Scientist: The target is the biotin carboxyl carrier protein subunit of bacterial acetyl-CoA carboxylase.

Target sequence: MRKEKEPGYLNIDSTLYKTRLSPKYENRKPYEPVNPNLVRSYIPGTIIEVLVQAGQKVNPGDDLLVLDAMKMKNLIKCRIKGKIKKVNVSPGDKVSKGEILIETDPEL

Starting minibinder: SNYTEAYADELMAYGGPLGYMAEYFYFVADNFPDMSEDELRELKDRLKAVGDKYKGKIKSQEDFDKFMDELEEVMMEVVEKFKAAQNQ

Computed backbone of the complex, before any changes:
Amino acid sequence: MRKEKEPGYLNIDSTLYKTRLSPKYENRKPYEPVNPNLVRSYIPGTIIEVLVQAGQKVNPGDDLLVLDAMKMKNLIKCRIKGKIKKVNVSPGDKVSKGEILIETDPEL
Amino acid sequence: SNYTEAYADELMAYGGPLGYMAEYFYFVADNFPDMSEDELRELKDRLKAVGDKYKGKIKSQEDFDKFMDELEEVMMEVVEKFKAAQNQ
Repeated sequence: MRKEKEPGYLNIDSTLYKTRLSPKYENRKPYEPVNPNLVRSYIPGTIIEVLVQAGQKVNPGDDLLVLDAMKMKNLIKCRIKGKIKKVNVSPGDKVSKGEILIETDPEL
Repeated sequence: SNYTEAYADELMAYGGPLGYMAEYFYFVADNFPDMSEDELRELKDRLKAVGDKYKGKIKSQEDFDKFMDELEEVMMEVVEKFKAAQNQ
């Protein structure tokens, strides 16, 4: 646990407060548990092809995207049975690690 | 292969943010469908070793980012090994 001593901090026993959030807090990516309904890129790259569209039914193993990364073309495949809710990317887009590429609605 | 889902389920069972091991596992397995059971098991075990290192230790975004970076490192090492083998 970080010690209380900085201006703007208020510790819980003696909480450290900043008059504004430090850059560390403002630039944090929130970490999240795995959400099987979100298709993410786990490596940065460039979208080459989008093989599905919103409303399309999908099954586990179906090809969703082609990603240029790691000096090769990579398939991004569906993990769920359901349908595509939203496609957040287009061919030519550069994507970062962890970026949400496709949202799905799982079959109940 | 028949083993892919079983090994991914093993990694997913760690729970919480550790389940991202399964996402990296699937990404590699999907793009190298000719991996043998032994190669898939080796990948699973290497990812599991990272998960074991971070079990109970992800308390901040910084911890999570380090965990994810180590998973990516394992993935990149395996991918480079397989790319070299495919060019032989």

Colleague: All structures and binding effects here are computed estimates, which only experiments could confirm.

Scientist: What do the binder mutations E62→D, E72→Y and K83→L do?

Colleague: The variant ranks worse, so the start remains the incumbent. Y72 trades a salt bridge to target K97 for packing against I43, P44 and K97. L83 loses the hydrogen bond to target M70's backbone, and position 62 makes no lasting contact either way. The lost polar links may outweigh the added packing.

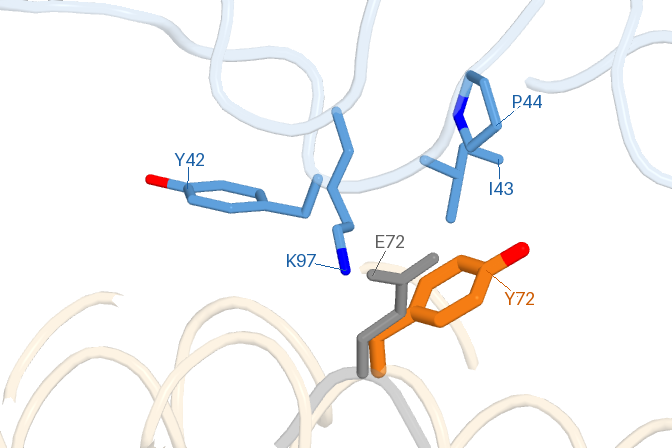
E72→Y near target I43, P44 and K97, with the old side chain gray, the new orange and target residues blue. In every panel, a dashed line is a polar contact in that particular model; only those that persist from model to model count as bonds in the text.

Scientist: And M12→N, F64→P and E72→N?

Colleague: Computed binding goes down sharply, with no reliable placement on the target. M12 and F64 originally touch target V34 and Y31. Proline may disrupt helix 4, and neutral N72 cannot form the salt bridge.

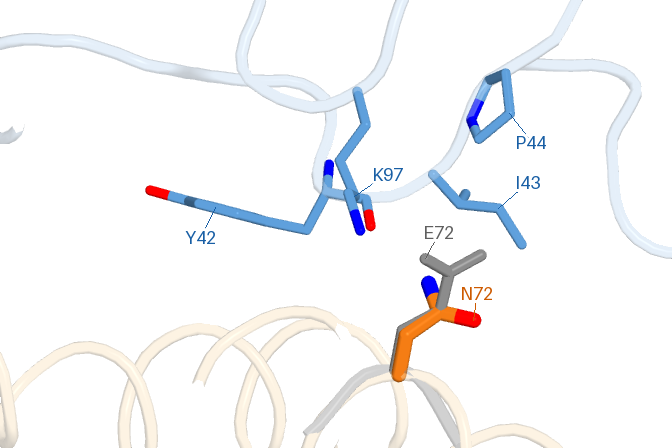
E72→N overlaid on the earlier pose, near target I43 and K97.

Scientist: How about M12→A, F32→Y and Q61→E?

Colleague: That is a poorer predicted binder. Y32 still meets target M72, and E61's backbone hydrogen-bonds to target Y31. However, A12 no longer reaches target V34, and binder M68 leaves target Y42, so lost hydrophobic contact may contribute.

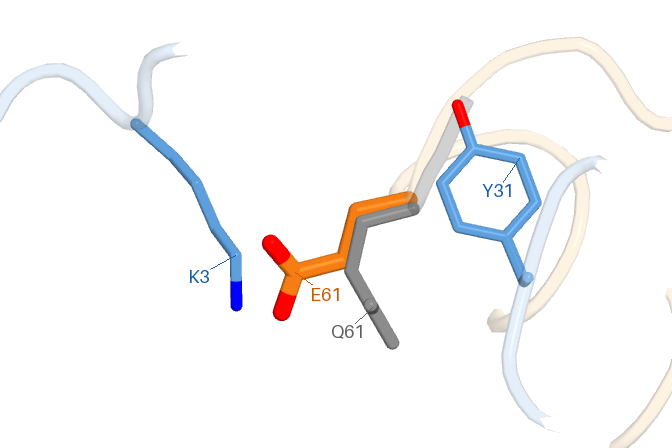
Q61→E near target K3 and Y31, with the old binder overlaid on the new pose.

Scientist: What comes of G16→M, Y24→R and E62→Y?

Colleague: It ranks far worse, and its position is uncertain. In the incumbent, Y24 rests against target Y42 and hydrogen-bonds to its backbone. Arginine gives up that ring, while methionine could crowd the loop where G16 grazes target P33 and V34.

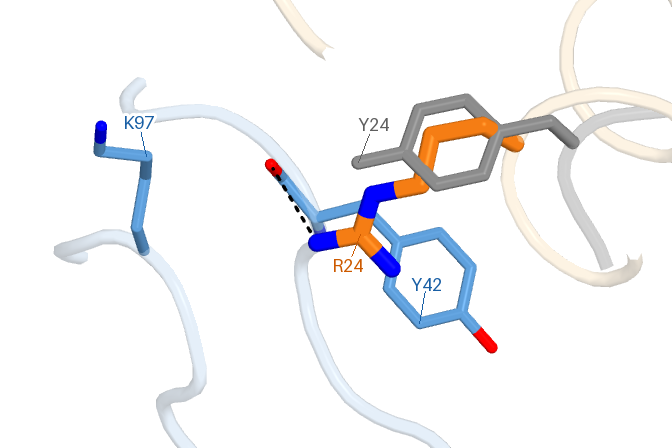
Y24→R beside target Y42 and K97.

Scientist: What about Y24→F, F64→V and M75→L?

Colleague: Computed binding goes down. F24 still touches target Y42 but lacks the hydroxyl for the backbone hydrogen bond. V64 stays against target Y31, while L75 only brushes target I43. Hydrophobic character alone seems insufficient here.

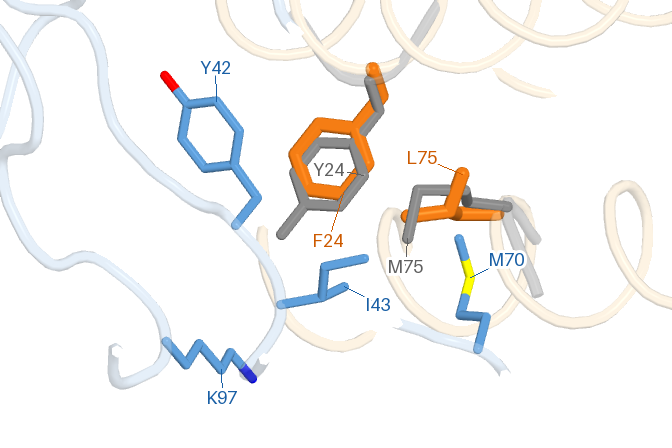
M75→L and Y24→F near target Y42, I43 and M70.

Scientist: And Y20→F, D30→E and Q61→E?

Colleague: This is a much poorer predicted binder, with no dependable pose. Phenylalanine cannot make Y20's hydrogen bonds to the backbone of target E32 and P33. D30 forms a salt bridge with target R79, and glutamate may place the same charge too far out.

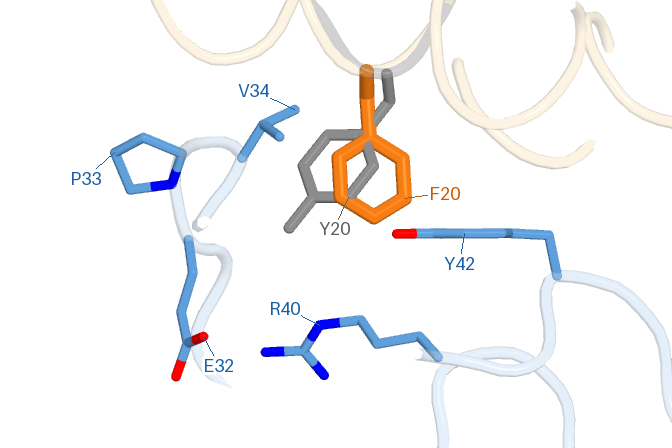
Y20→F overlaid on the earlier pose, near target E32, P33 and Y42.

Scientist: How do N31→D, S60→N and F64→V fare?

Colleague: They rank far worse, without a convincing complex. Binder N31 hydrogen-bonds to the backbone of target L75, in a strand, and aspartate lacks its amide donor. That is a plausible cause, though the other mutations alter residues beside target Y31.

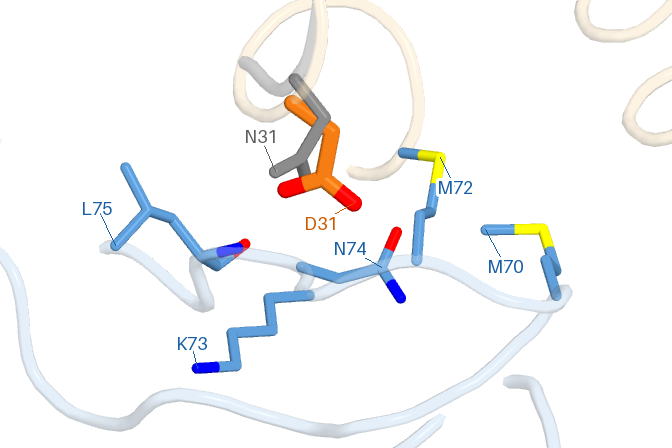
N31→D overlaid on the earlier pose, near target N74 and L75.

Scientist: What happens with Y26→I, D30→E and K83→E?

Colleague: Computed binding goes down steeply, leaving the pose unresolved. Y26 and D30 both engage target R79 in the incumbent, so that site is disturbed from two positions. Glutamate also cannot donate a hydrogen bond to target M70's backbone as K83 does.

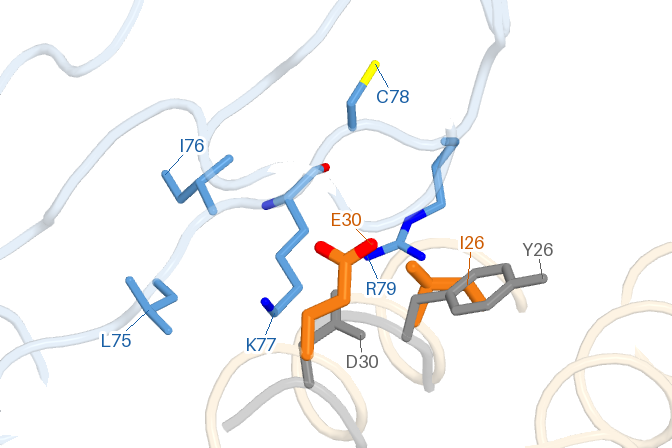
D30→E and Y26→I overlaid on the earlier pose, near target K77 and R79.

Scientist: And E23→A, Y24→W and D30→S?

Colleague: The variant ranks much worse and finds no trustworthy placement. Alanine shortens a side chain lying against target V34 and Y42, tryptophan may fit poorly beside Y42, and serine removes the charge facing target R79.

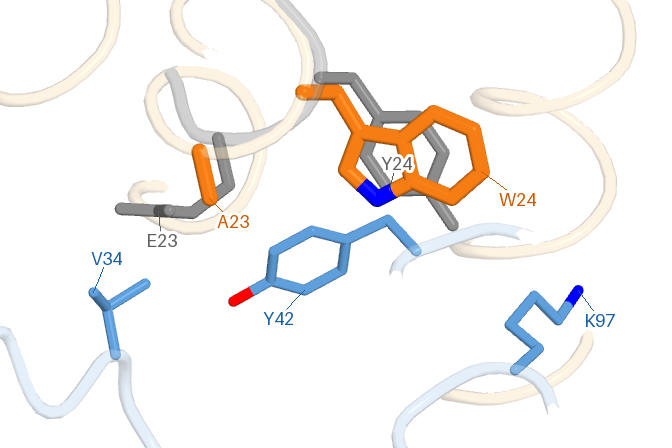
Y24→W and E23→A overlaid on the earlier pose, near target V34 and Y42.

Scientist: What about N31→D, M75→V and K83→E?

Colleague: It is a far poorer predicted binder, with uncertain geometry. Side chains that hydrogen-bond to the backbone of target L75 and M70 both become acids, and valine may not reach target I43.

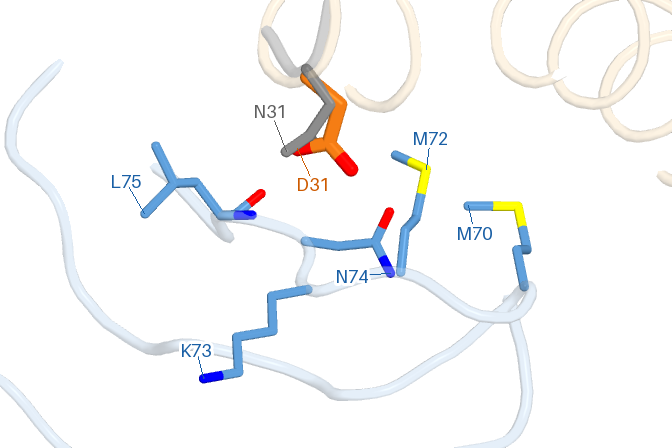
N31→D overlaid on the earlier pose, beside target M72, N74 and L75.

Scientist: And D30→E, M76→G and V79→A?

Colleague: Computed binding goes down heavily, and no credible pose emerges. Binder M76 and V79 both cover target M70. Shrinking them probably uncovers it, and glycine may loosen the helix. D30→E again confounds the reading.

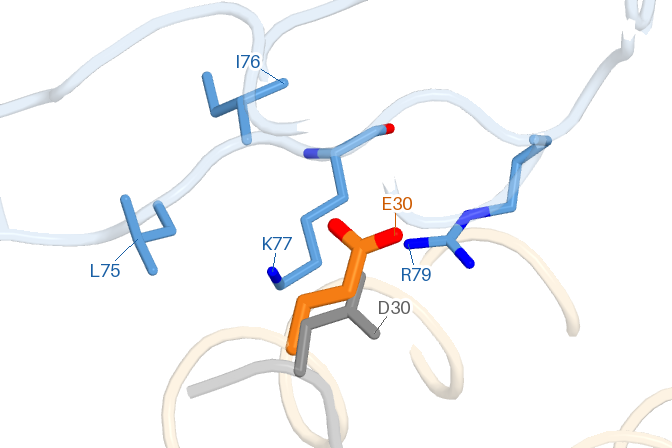
D30→E overlaid on the earlier pose, near target K77 and R79.

Scientist: How about P17→V, Y26→L and F64→W?

Colleague: This variant ranks better and becomes the incumbent. V17 and W64 keep contact with target Y31, and L26 with target R79. The binder shifts, bringing its F32 against target M70 and its M68 and E72 against target K97, while K83 leaves target M72. That reseating may help, but no single mutation can be credited.

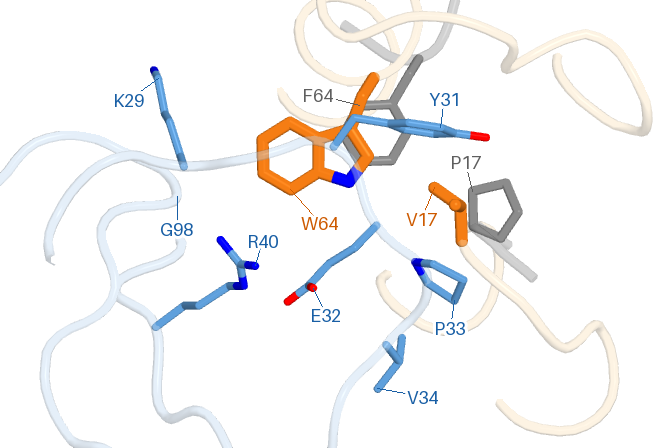
P17→V and F64→W around target Y31 and E32.

Scientist: From there, what do Y24→F, I58→R and M68→R do?

Colleague: They make a much poorer predicted binder that cannot be placed reliably. F24 again lacks the hydroxyl. Arginines replace hydrophobic residues against target Y31 and K97, and K97 may repel R68.

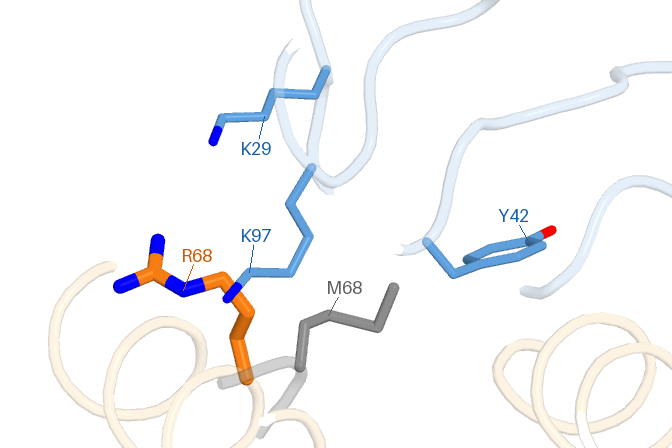
M68→R overlaid on the earlier pose, near target Y42 and K97.

Scientist: And F27→Y, F32→S and M76→K?

Colleague: That ranks far worse, with the complex left in doubt. All three original residues touch target M70, and F27 also meets target I43 and N74. Adding hydroxyls and a charge probably spoils this hydrophobic cluster.

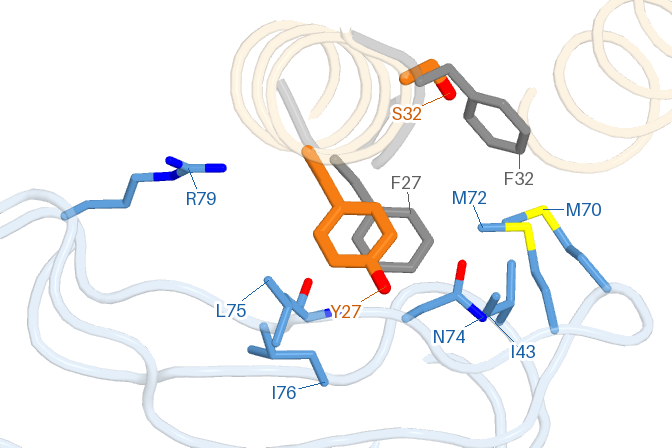
F27→Y and F32→S overlaid on the earlier pose, near target I43, M70 and M72.

Scientist: What about G16→V, D30→Q and D69→Y?

Colleague: Computed binding goes down markedly, without a settled pose. The acids pairing with target R79 and K97 both become neutral, and valine may strain the loop beside target V34.

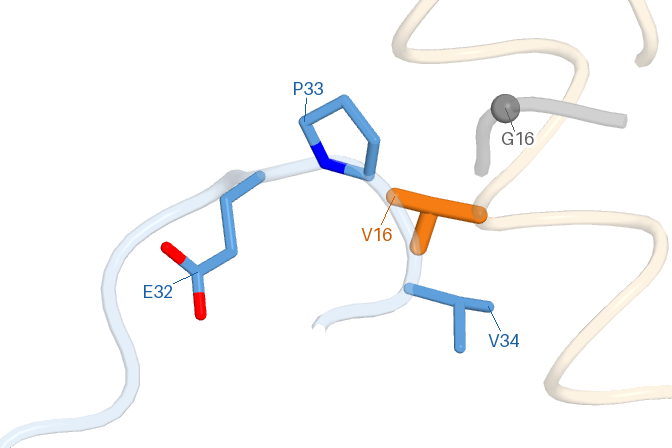
G16→V overlaid on the earlier pose, near target P33 and V34.

Scientist: How do Y20→H, I58→V and E72→M compare?

Colleague: The variant ranks about the same, so the incumbent stays. H20 keeps contact with target V34 and Y42 and adds hydrogen bonds to Y42 and the backbone of target E32. V58 loses target Y31, while M72 touches target I43 and K97 without the salt bridge. Gains and losses may cancel.

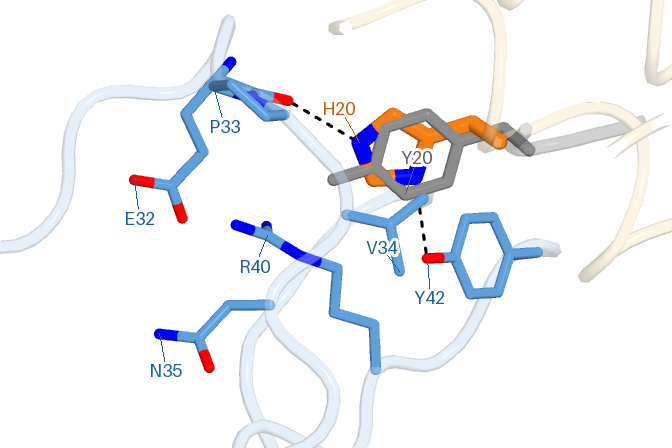
Y20→H among target E32, V34 and Y42.

Scientist: And D30→N, F32→W and D69→W?

Colleague: It is a far poorer predicted binder, lacking any dependable placement. Asparagine keeps D30's size but drops the charge facing target R79. W69 cannot form a salt bridge with target K97, and W32 may crowd target M70 and M72.

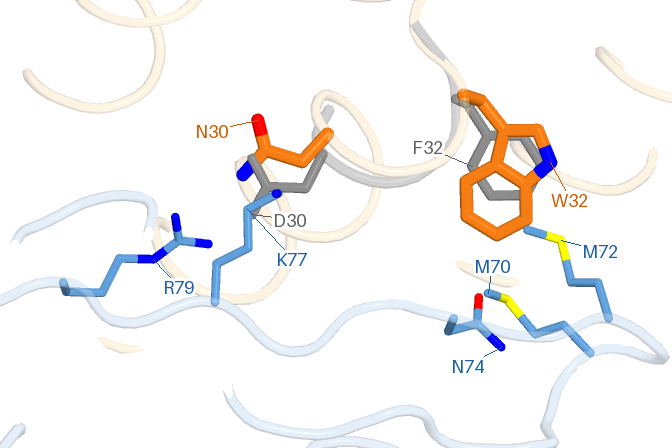
D30→N and F32→W overlaid on the earlier pose, near target M70, M72 and R79.

Scientist: What do Y24→F, D69→E and M76→S give?

Colleague: Computed binding goes down a long way. The binder shifts, F24 loses the hydrogen bond to target Y42, and E69 scarcely reaches target K97. S76 only grazes target M70, which binder F27 and F32 also leave. Although binder M75 now touches M70, the cluster seems to loosen.

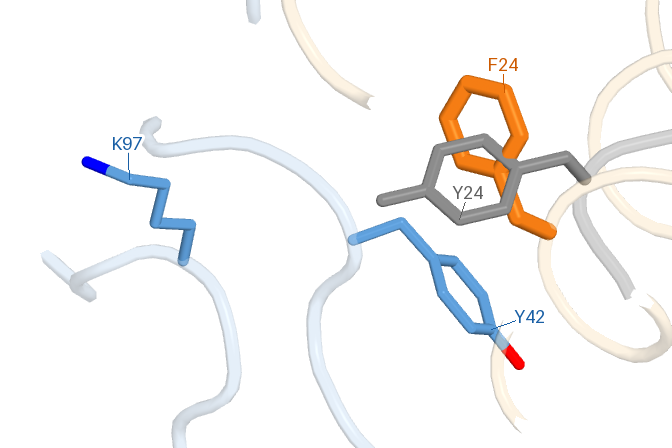
Y24→F beside target Y42 and K97.

Scientist: And K59→E, Q61→D and W64→F?

Colleague: This is a better predicted binder and takes over as incumbent. D61 exchanges contact with target Y31 for a salt bridge to target R28. The restored F64 still meets Y31, and E59 has no lasting partner. The new charge pair is a plausible contributor, though no variant isolates it.

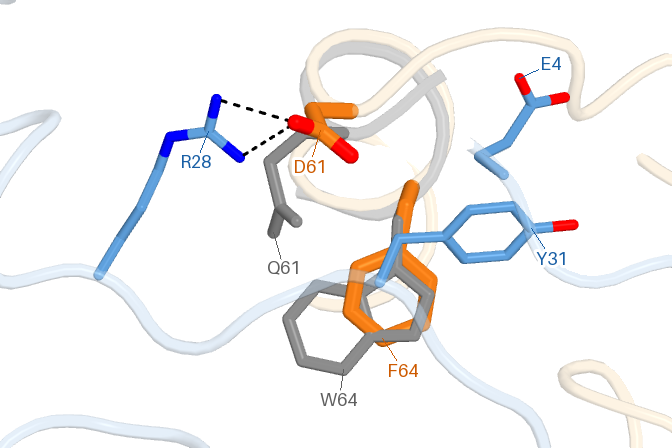
Q61→D and W64→F near target R28 and Y31, with the old binder overlaid on the new pose.

Scientist: Which design is best overall?

Colleague: That one. It carries P17→V, Y26→L, K59→E and Q61→D, ranks better than the start, and has a confidently predicted interface.

Final sequence: SNYTEAYADELMAYGGVLGYMAEYFLFVADNFPDMSEDELRELKDRLKAVGDKYKGKIESDEDFDKFMDELEEVMMEVVEKFKAAQNQ

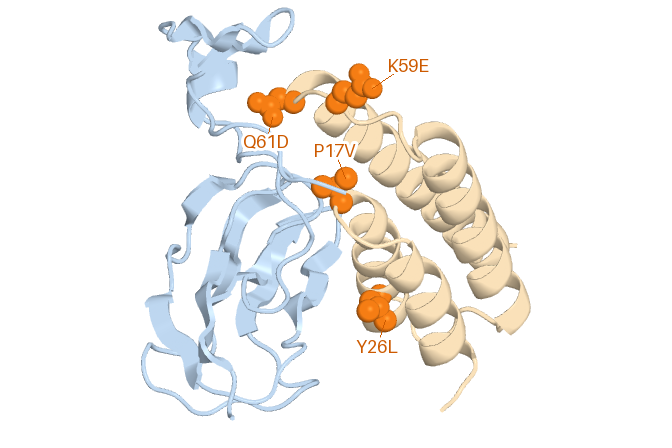
The final complex, with the target pale blue, the binder pale orange and side chains differing from the start as orange spheres.

Scientist: So what does this target want from a binder?

Colleague: Mutations always come in groups, so each preference is an inference. The predictions favor hydrophobic cover for target I43 and M70 from binder F27, F32, M75, M76 and V79, and for target Y31 from V17, I58 and F64. They favor hydrogen bonds to the target's backbone from Y20, Y24, N31 and K83, with histidine apparently tolerated at 20.

Acids suit the target's basic residues: D30 for R79, D61 for R28, and D69 and E72 for K97, though methionine may serve at 72. Every variant altering D30 ranks far worse, even with glutamate. The predictions also argue against enlarging G16, replacing Y24 or D69, putting acids at 31 or 83, and placing small or charged residues against target M70.